Redesigning a nanobody against a bacterial DUF433 protein

The target is a bacterial DUF433 domain-containing protein, possibly just one domain of it. The site spans helices and loops, mixing aromatic side chains with charges of both signs.

Target sequence: MSQPLLERITVNPAIFGGKPIIRGRRLAVEHILGMLAAGDTPETILQGYDWLEPADIQACLAFPTRQT

Starting nanobody: QVQLVESGGGSVQAGGSLRLSCAASGRPHILIAMAWFRQAPGKERENVAVIELHYGNTYYAESVKGRFTISRDNAKNTVYLQMNSLKPEDTAVYYCAADNGKYTDIYIEEAYKYWGQGTQVTVSS

Computed backbone of the complex, before any changes:
């Protein structure tokens, strides 16, 4: 059974002003997307964060971003 | 994966100022927050200041508020601690530390994965 990926993305007003974060921790969707844009692979990102899971990165890529 | 190197420590008279630097190398872009801790002789290591690297929020221990300022230079991957109005009780080894987002409480040692070797600050009366 797959779980909805976007449930991995949470919001906490006390963390980064309520920006989208991964499973309640101090790592934002923006951080992951920035690393990918800088050329990191999913594998090297996971090596830097021992608590992070491959599905978390997929959730970041699927997460809609808005500029308003 | 990340190395932290402190510099700028030394001796000053009470009321003086020092600026500490912490340069990050290796993979500094994976860092989420950086902090300064200090340990005085016979005491436990304590948080002094924290800066969130991407959003710029800063936090300070009550004992240093108004006297110390943490800042960063993103182009140099370096964090600074400007210490003004120094007191003898500020005498300690100052450590730079960096986290990778695992813990929500960023004021405790356990939140920080990467540590420098420390730099001595001595404030004489």
């Amino acid at each position: 059974m797959s779980q909805p990926l976007l449930e991995r993305i949470t919001v906490n007003p006390a963390i980064f002003g309520g920006k989208p974060i991964i499973r309640g921790r101090r790592l934002a969707v923006e951080h992951i997307l920035g690393m990918l844009a800088a050329g990191d692979t999913p594998e090297t990102i996971l090596q830097g964060y021992d608590w992070l899971e491959p599905a978390d990165i997929q959730a970041c890529l699927a997460f809609p971003t808005r500029q308003t | 994966q990340v190395q932290l190197v402190e510099s700028g420590g030394g001796s000053v008279q009470a009321g003086g100022s020092l600026r500490l630097s912490c340069a990050a190398s290796g993979r500094p872009h994976i860092l989420i927050a950086m902090a300064w801790f200090r340990q005085a002789p016979g005491k436990e290591r304590e948080n002094v200041a924290v800066i969130e690297l991407h959003y710029g929020n800063t936090y300070y221990a009550e004992s240093v508020k108004g006297r110390f300022t943490i800042s960063r230079d993103n182009a140099k991957n370096t964090v600074y601690l400007q210490m003004n109005s120094l007191k003898p009780e500020d005498t300690a080894v100052y450590y730079c530390a960096a986290d990778n987002g695992k813990y929500t409480d960023i004021y405790i040692e356990e939140a920080y994965k990467y540590w420098g070797q420390g730099t001595q600050v001595t404030v004489s009366s």

Every binding outcome here, like every structure, comes from a prediction rather than a measurement. Residues are numbered sequentially along each chain, not by an antibody scheme. Each trial alters the current lead, the best design so far.

Trial 1 makes the substitution G101->W in CDR3, where the glycine forms a backbone-to-backbone hydrogen bond with target R26. The substitution is predicted to compromise affinity severely. No reliable binding pose emerges, perhaps because the loop needs glycine's small size or flexibility here.

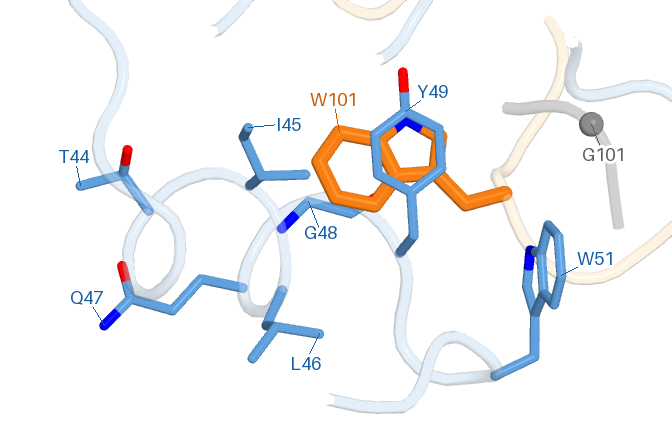
G101->W laid onto the earlier pose near target G48, Y49 and W51, with the old side chain gray, the new one orange and the target's residues blue. Dashes in these pictures mark polar contacts in a single prediction; the text counts only contacts that most of the models share.

Trial 2 tries H29->S in CDR1, replacing a histidine that hydrogen-bonds to target D40. Predicted binding improves, and this becomes the current lead. The serine only grazes target Y49. Elsewhere, binder K113 gains a salt bridge to target D50, while binder Q1 loses its bond to the backbone of target Q47. The smaller residue may let the nanobody settle differently.

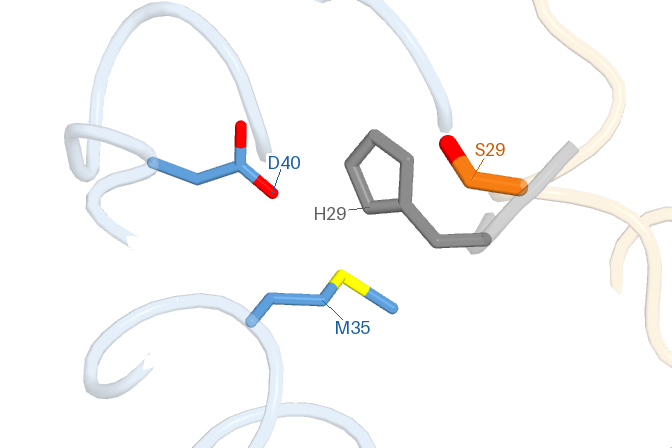
H29->S beside target M35 and D40.

Trial 3 pairs R27->I with I30->L in CDR1. The arginine rests on target T44 and bonds to its backbone, while the isoleucine lies against target G48 and Y49. Modelled affinity falls. Binder I27 still touches T44 but loses the hydrogen bond, and L30 trades G48 for target M35 and I45. Binder N100 also loses its packing against Y49. Either substitution could be responsible.

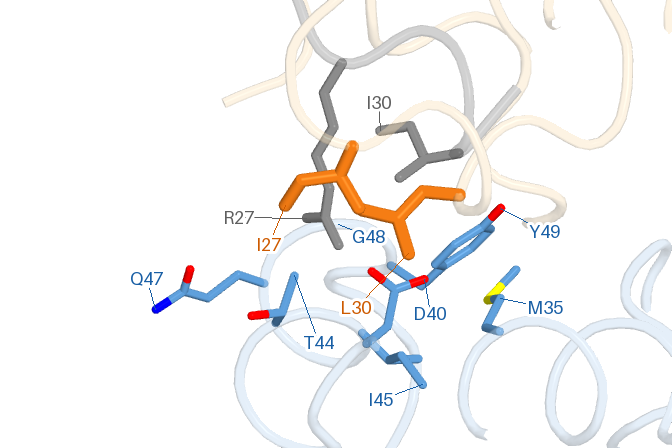
R27->I and I30->L among target M35, T44, I45, G48 and Y49.

Trial 4 introduces K102->D and Y103->D in CDR3. The lysine leans on target W51, and the tyrosine just brushes target R26. The pair sharply weakens predicted affinity, leaving no dependable pose. Short, charged aspartates are probably poor replacements for side chains with so much more nonpolar surface.

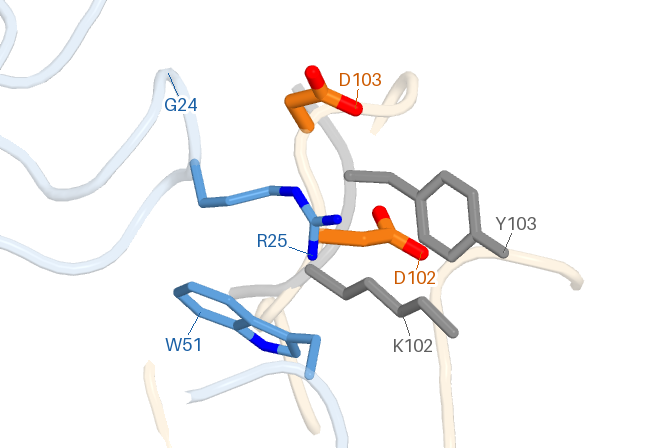
K102->D and Y103->D near target G24, R25 and W51.

Trial 5 combines E52->L and Y59->G in CDR2. The glutamate touches target F16 and forms a salt bridge with target R26, whereas the tyrosine has no lasting contact. Computed binding is greatly reduced, and the nanobody cannot be placed with confidence. Leucine cannot pair with arginine's charge, though the new glycine might also loosen the nanobody itself.

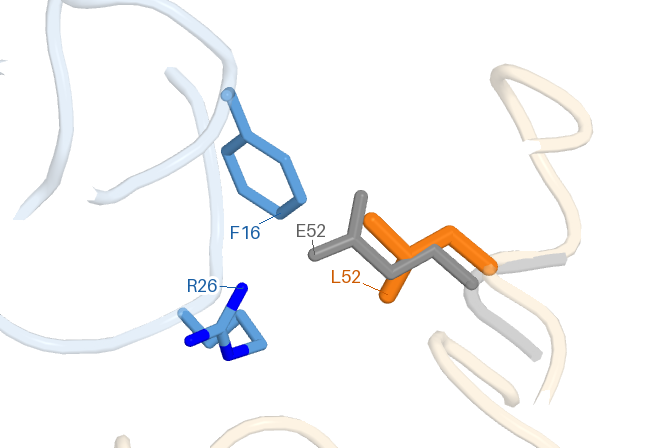
E52->L beside target F16 and R26.

Trial 6 makes I32->F in CDR1 and K113->V in CDR3. The isoleucine sits against target L27 and H31, and the lysine pairs with target D50. Predicted affinity drops steeply, with no convincing pose. The ring may be too bulky, and valine cannot make the salt bridge, but this trial cannot separate the two effects.

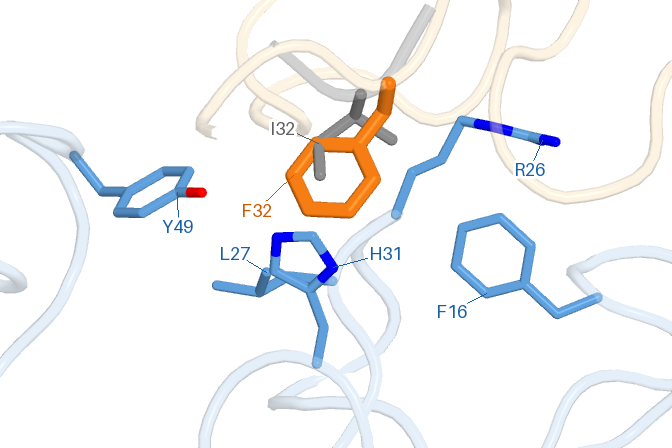
I32->F among target F16, R26, L27 and H31.

Trial 7 tries R27->K and E52->F, changing the arginine on target T44 and the glutamate on target F16 and R26. These substitutions are expected to compromise affinity badly. The pose is again uncertain. As in trial 5, position 52 loses its charge, making it a likely suspect.

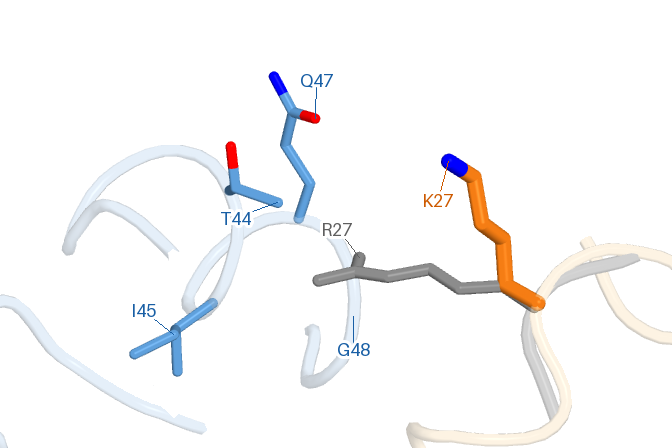
R27->K laid onto the earlier pose near target T44, I45 and Q47.

Trial 8 combines R27->T and S29->Y. The arginine bonds to the backbone of target T44, and the serine lightly touches target Y49. Modelled binding is reduced. The tyrosine reaches target M35 and hydrogen-bonds to target D40, but the threonine holds no stable contact. The new contacts may not repay the loss of arginine's reach.

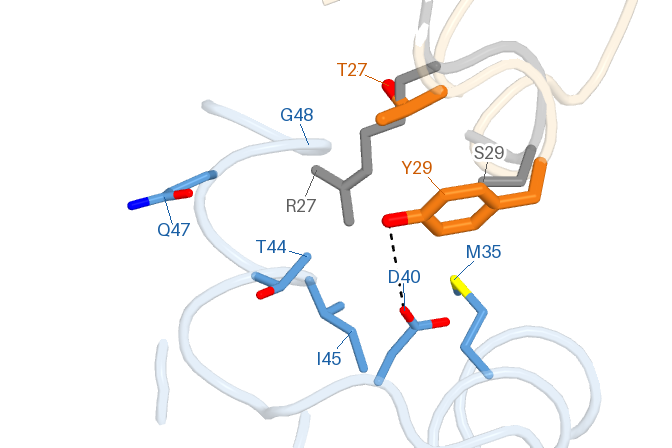
R27->T and S29->Y near target M35, D40 and T44.

Trial 9 introduces I32->D and, in CDR2, H54->N. Both old residues lie against target H31, and the isoleucine also meets target L27. Predicted affinity improves, and both substitutions join the current lead. Binder D32 forms a salt bridge with target R26, while N54 stays against H31, which gains a hydrogen bond with binder Y55. A second acid beside the arginine plausibly helps, though neither change is tested alone.

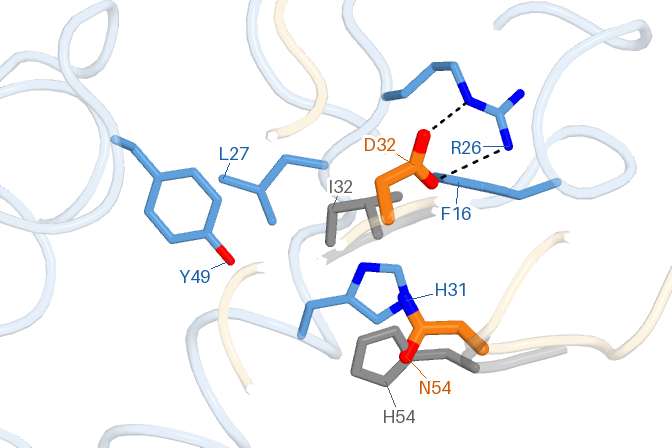
I32->D and H54->N around target R26, L27 and H31.

Trial 10 makes E52->Y and N54->L, replacing a salt bridge partner of target R26 and a neighbor of target H31. The pair greatly lowers computed affinity, and no trustworthy pose remains. Three uncharged replacements for binder E52 now share this result, which suggests the acid matters, although each comes with another substitution.

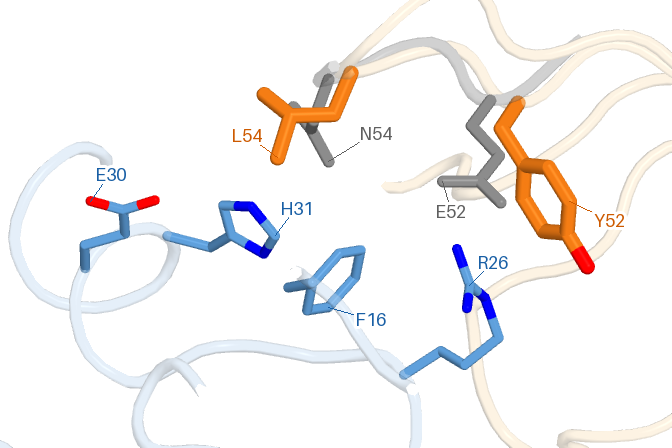
E52->Y and N54->L near target F16, R26, E30 and H31.

Trial 11 pairs Y55->M in CDR2 with Y103->W. Binder Y55 contacts target F16 and K19 and hydrogen-bonds to target E30 and H31, while Y103 skims target R26. Binding is predicted to weaken. Methionine keeps only the F16 contact, and tryptophan remains peripheral. The loss probably reflects the missing ring and hydroxyl at position 55.

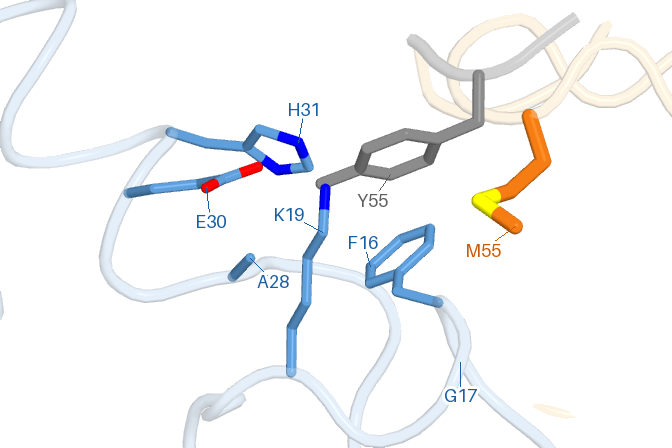
Y55->M among target F16, K19, E30 and H31.

Trial 12 tries N100->H and G101->V in CDR3. The asparagine hydrogen-bonds to target D50 and, through its backbone, to target W51. The glycine bonds to the backbone of target R26. Modelled affinity is far lower, with no well-defined pose. Added bulk may keep this stretch from lying close to the target.

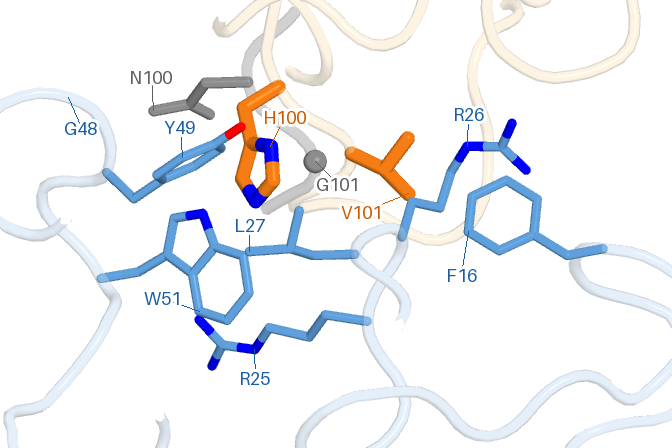
N100->H and G101->V laid onto the earlier pose near target R26, Y49 and W51.

Trial 13 makes D32->V and A33->D in CDR1. The aspartate pairs with target R26, while the alanine has no consistent contact. The substitutions boost predicted affinity greatly, giving a new current lead. Binder D33 takes over the salt bridge, and V32 nestles against target F16 and R26. Binder R27 also gains a salt bridge to target D40, and the backbone of binder S29 bonds to target H31. Moving the acid along by one residue seems to preserve charge pairing while freeing position 32 for nonpolar packing.

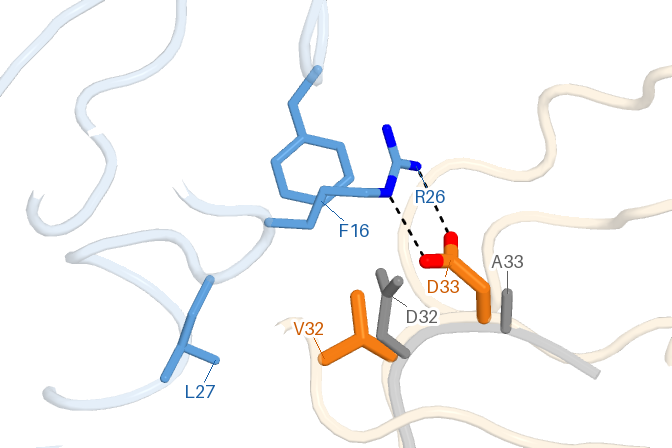
D32->V and A33->D beside target F16, R26 and L27.

Trial 14 combines Y55->D and N100->T. The tyrosine contacts target F16, K19 and E30, and the asparagine meets target Y49, D50 and W51. Computed binding declines. Binder D55 forms a salt bridge with K19 but sits near the like charge of E30, while T100 retains only the Y49 contact. Repulsion and lost hydrogen bonds may outweigh the new pairing.

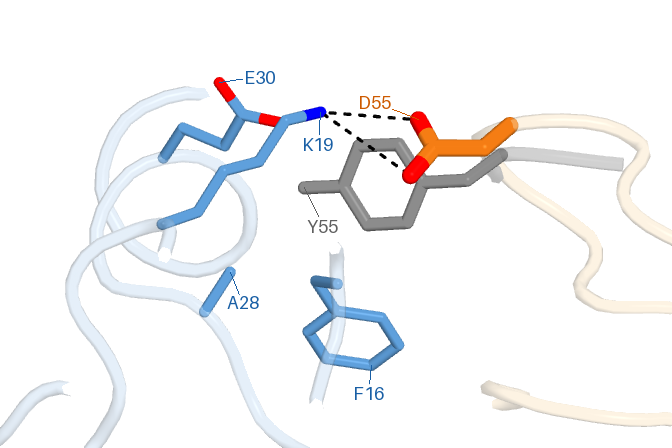
Y55->D near target F16, K19 and E30.

Trial 15 introduces Y103->I and K113->Q. The tyrosine hardly meets target R26, and the lysine bridges to target D50. Predicted affinity is essentially unchanged, so the current lead stays. Isoleucine is just as peripheral, and glutamine makes no persistent contact. The salt bridge therefore looks dispensable, which points toward the phenylalanine as the problem in trial 6.

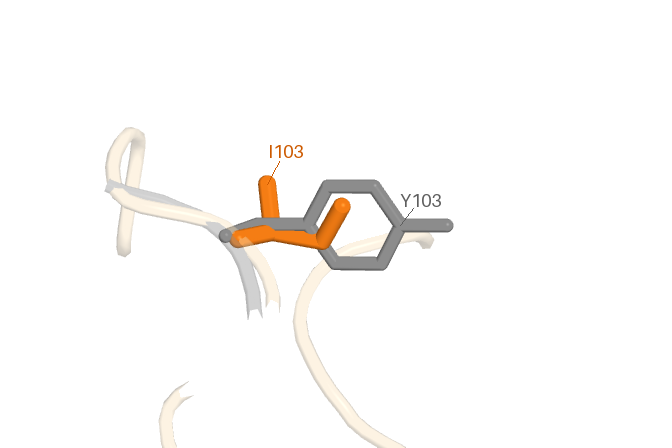
Y103->I, with no target residue close enough to be drawn.

Trial 16 pairs I30->L with G101->E. The isoleucine rests on target G48 and Y49, and the glycine shares its backbone bond with target R26. Modelled binding is much weaker. Leucine preserves the old contacts, and glutamate keeps the backbone bond while adding contacts with target L27, Y49 and W51. However, binder N100 loses its bonds to target D50 and W51, and binder V32 leaves R26. The contacts do not fully explain so large a drop, but strain from replacing glycine would fit trials 1 and 12 as well.

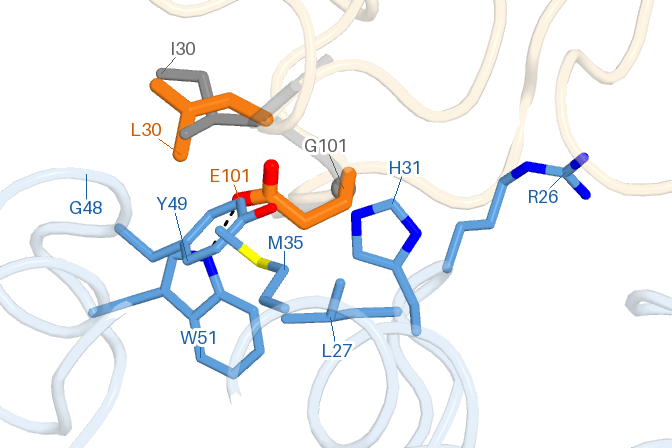
I30->L and G101->E among target R26, L27, G48, Y49 and W51.

The best design comes from trial 13 and is predicted to bind far better than the starting nanobody. Its net substitutions are H29->S, I32->V, A33->D and H54->N.

Final sequence: QVQLVESGGGSVQAGGSLRLSCAASGRPSILVDMAWFRQAPGKERENVAVIELNYGNTYYAESVKGRFTISRDNAKNTVYLQMNSLKPEDTAVYYCAADNGKYTDIYIEEAYKYWGQGTQVTVSS

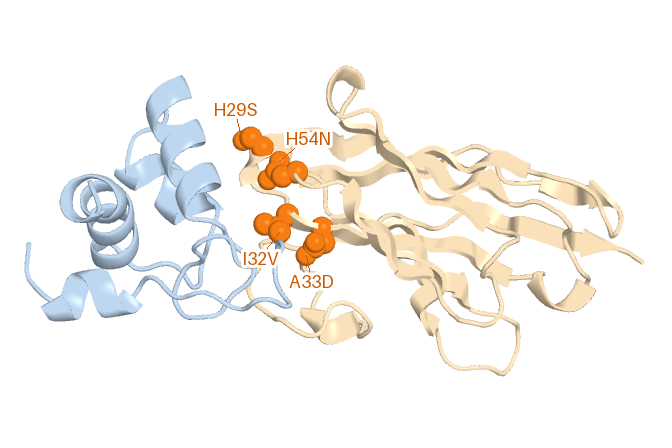
The final complex, with the target pale blue, the binder pale orange and side chains that differ from the start as orange spheres.

The predictions favor a binder built around target R26, with acids at binder positions 33 and 52, a modest nonpolar residue such as valine at 32, and glycine at 101 against the arginine's backbone. Around that center, they favor tyrosine at 55 for target F16, K19 and E30, and asparagine at 100 and lysine at 102 for the target's Y49 to W51 stretch. The preferred CDR1 has arginine at 27 reaching target D40 and T44, a small serine at 29, and isoleucine at 30 against target G48 and Y49. Asparagine at 54 suits target H31, while binder positions 103 and 113 appear more forgiving.

The predictions disfavor larger residues at binder position 101, losing the acid at 52, an aromatic ring at 32, and acids at 55 or at 102 and 103 together. Only the preferences at 29 and 101 have support from single substitutions, and the rest are inferred from paired changes and modelled contacts.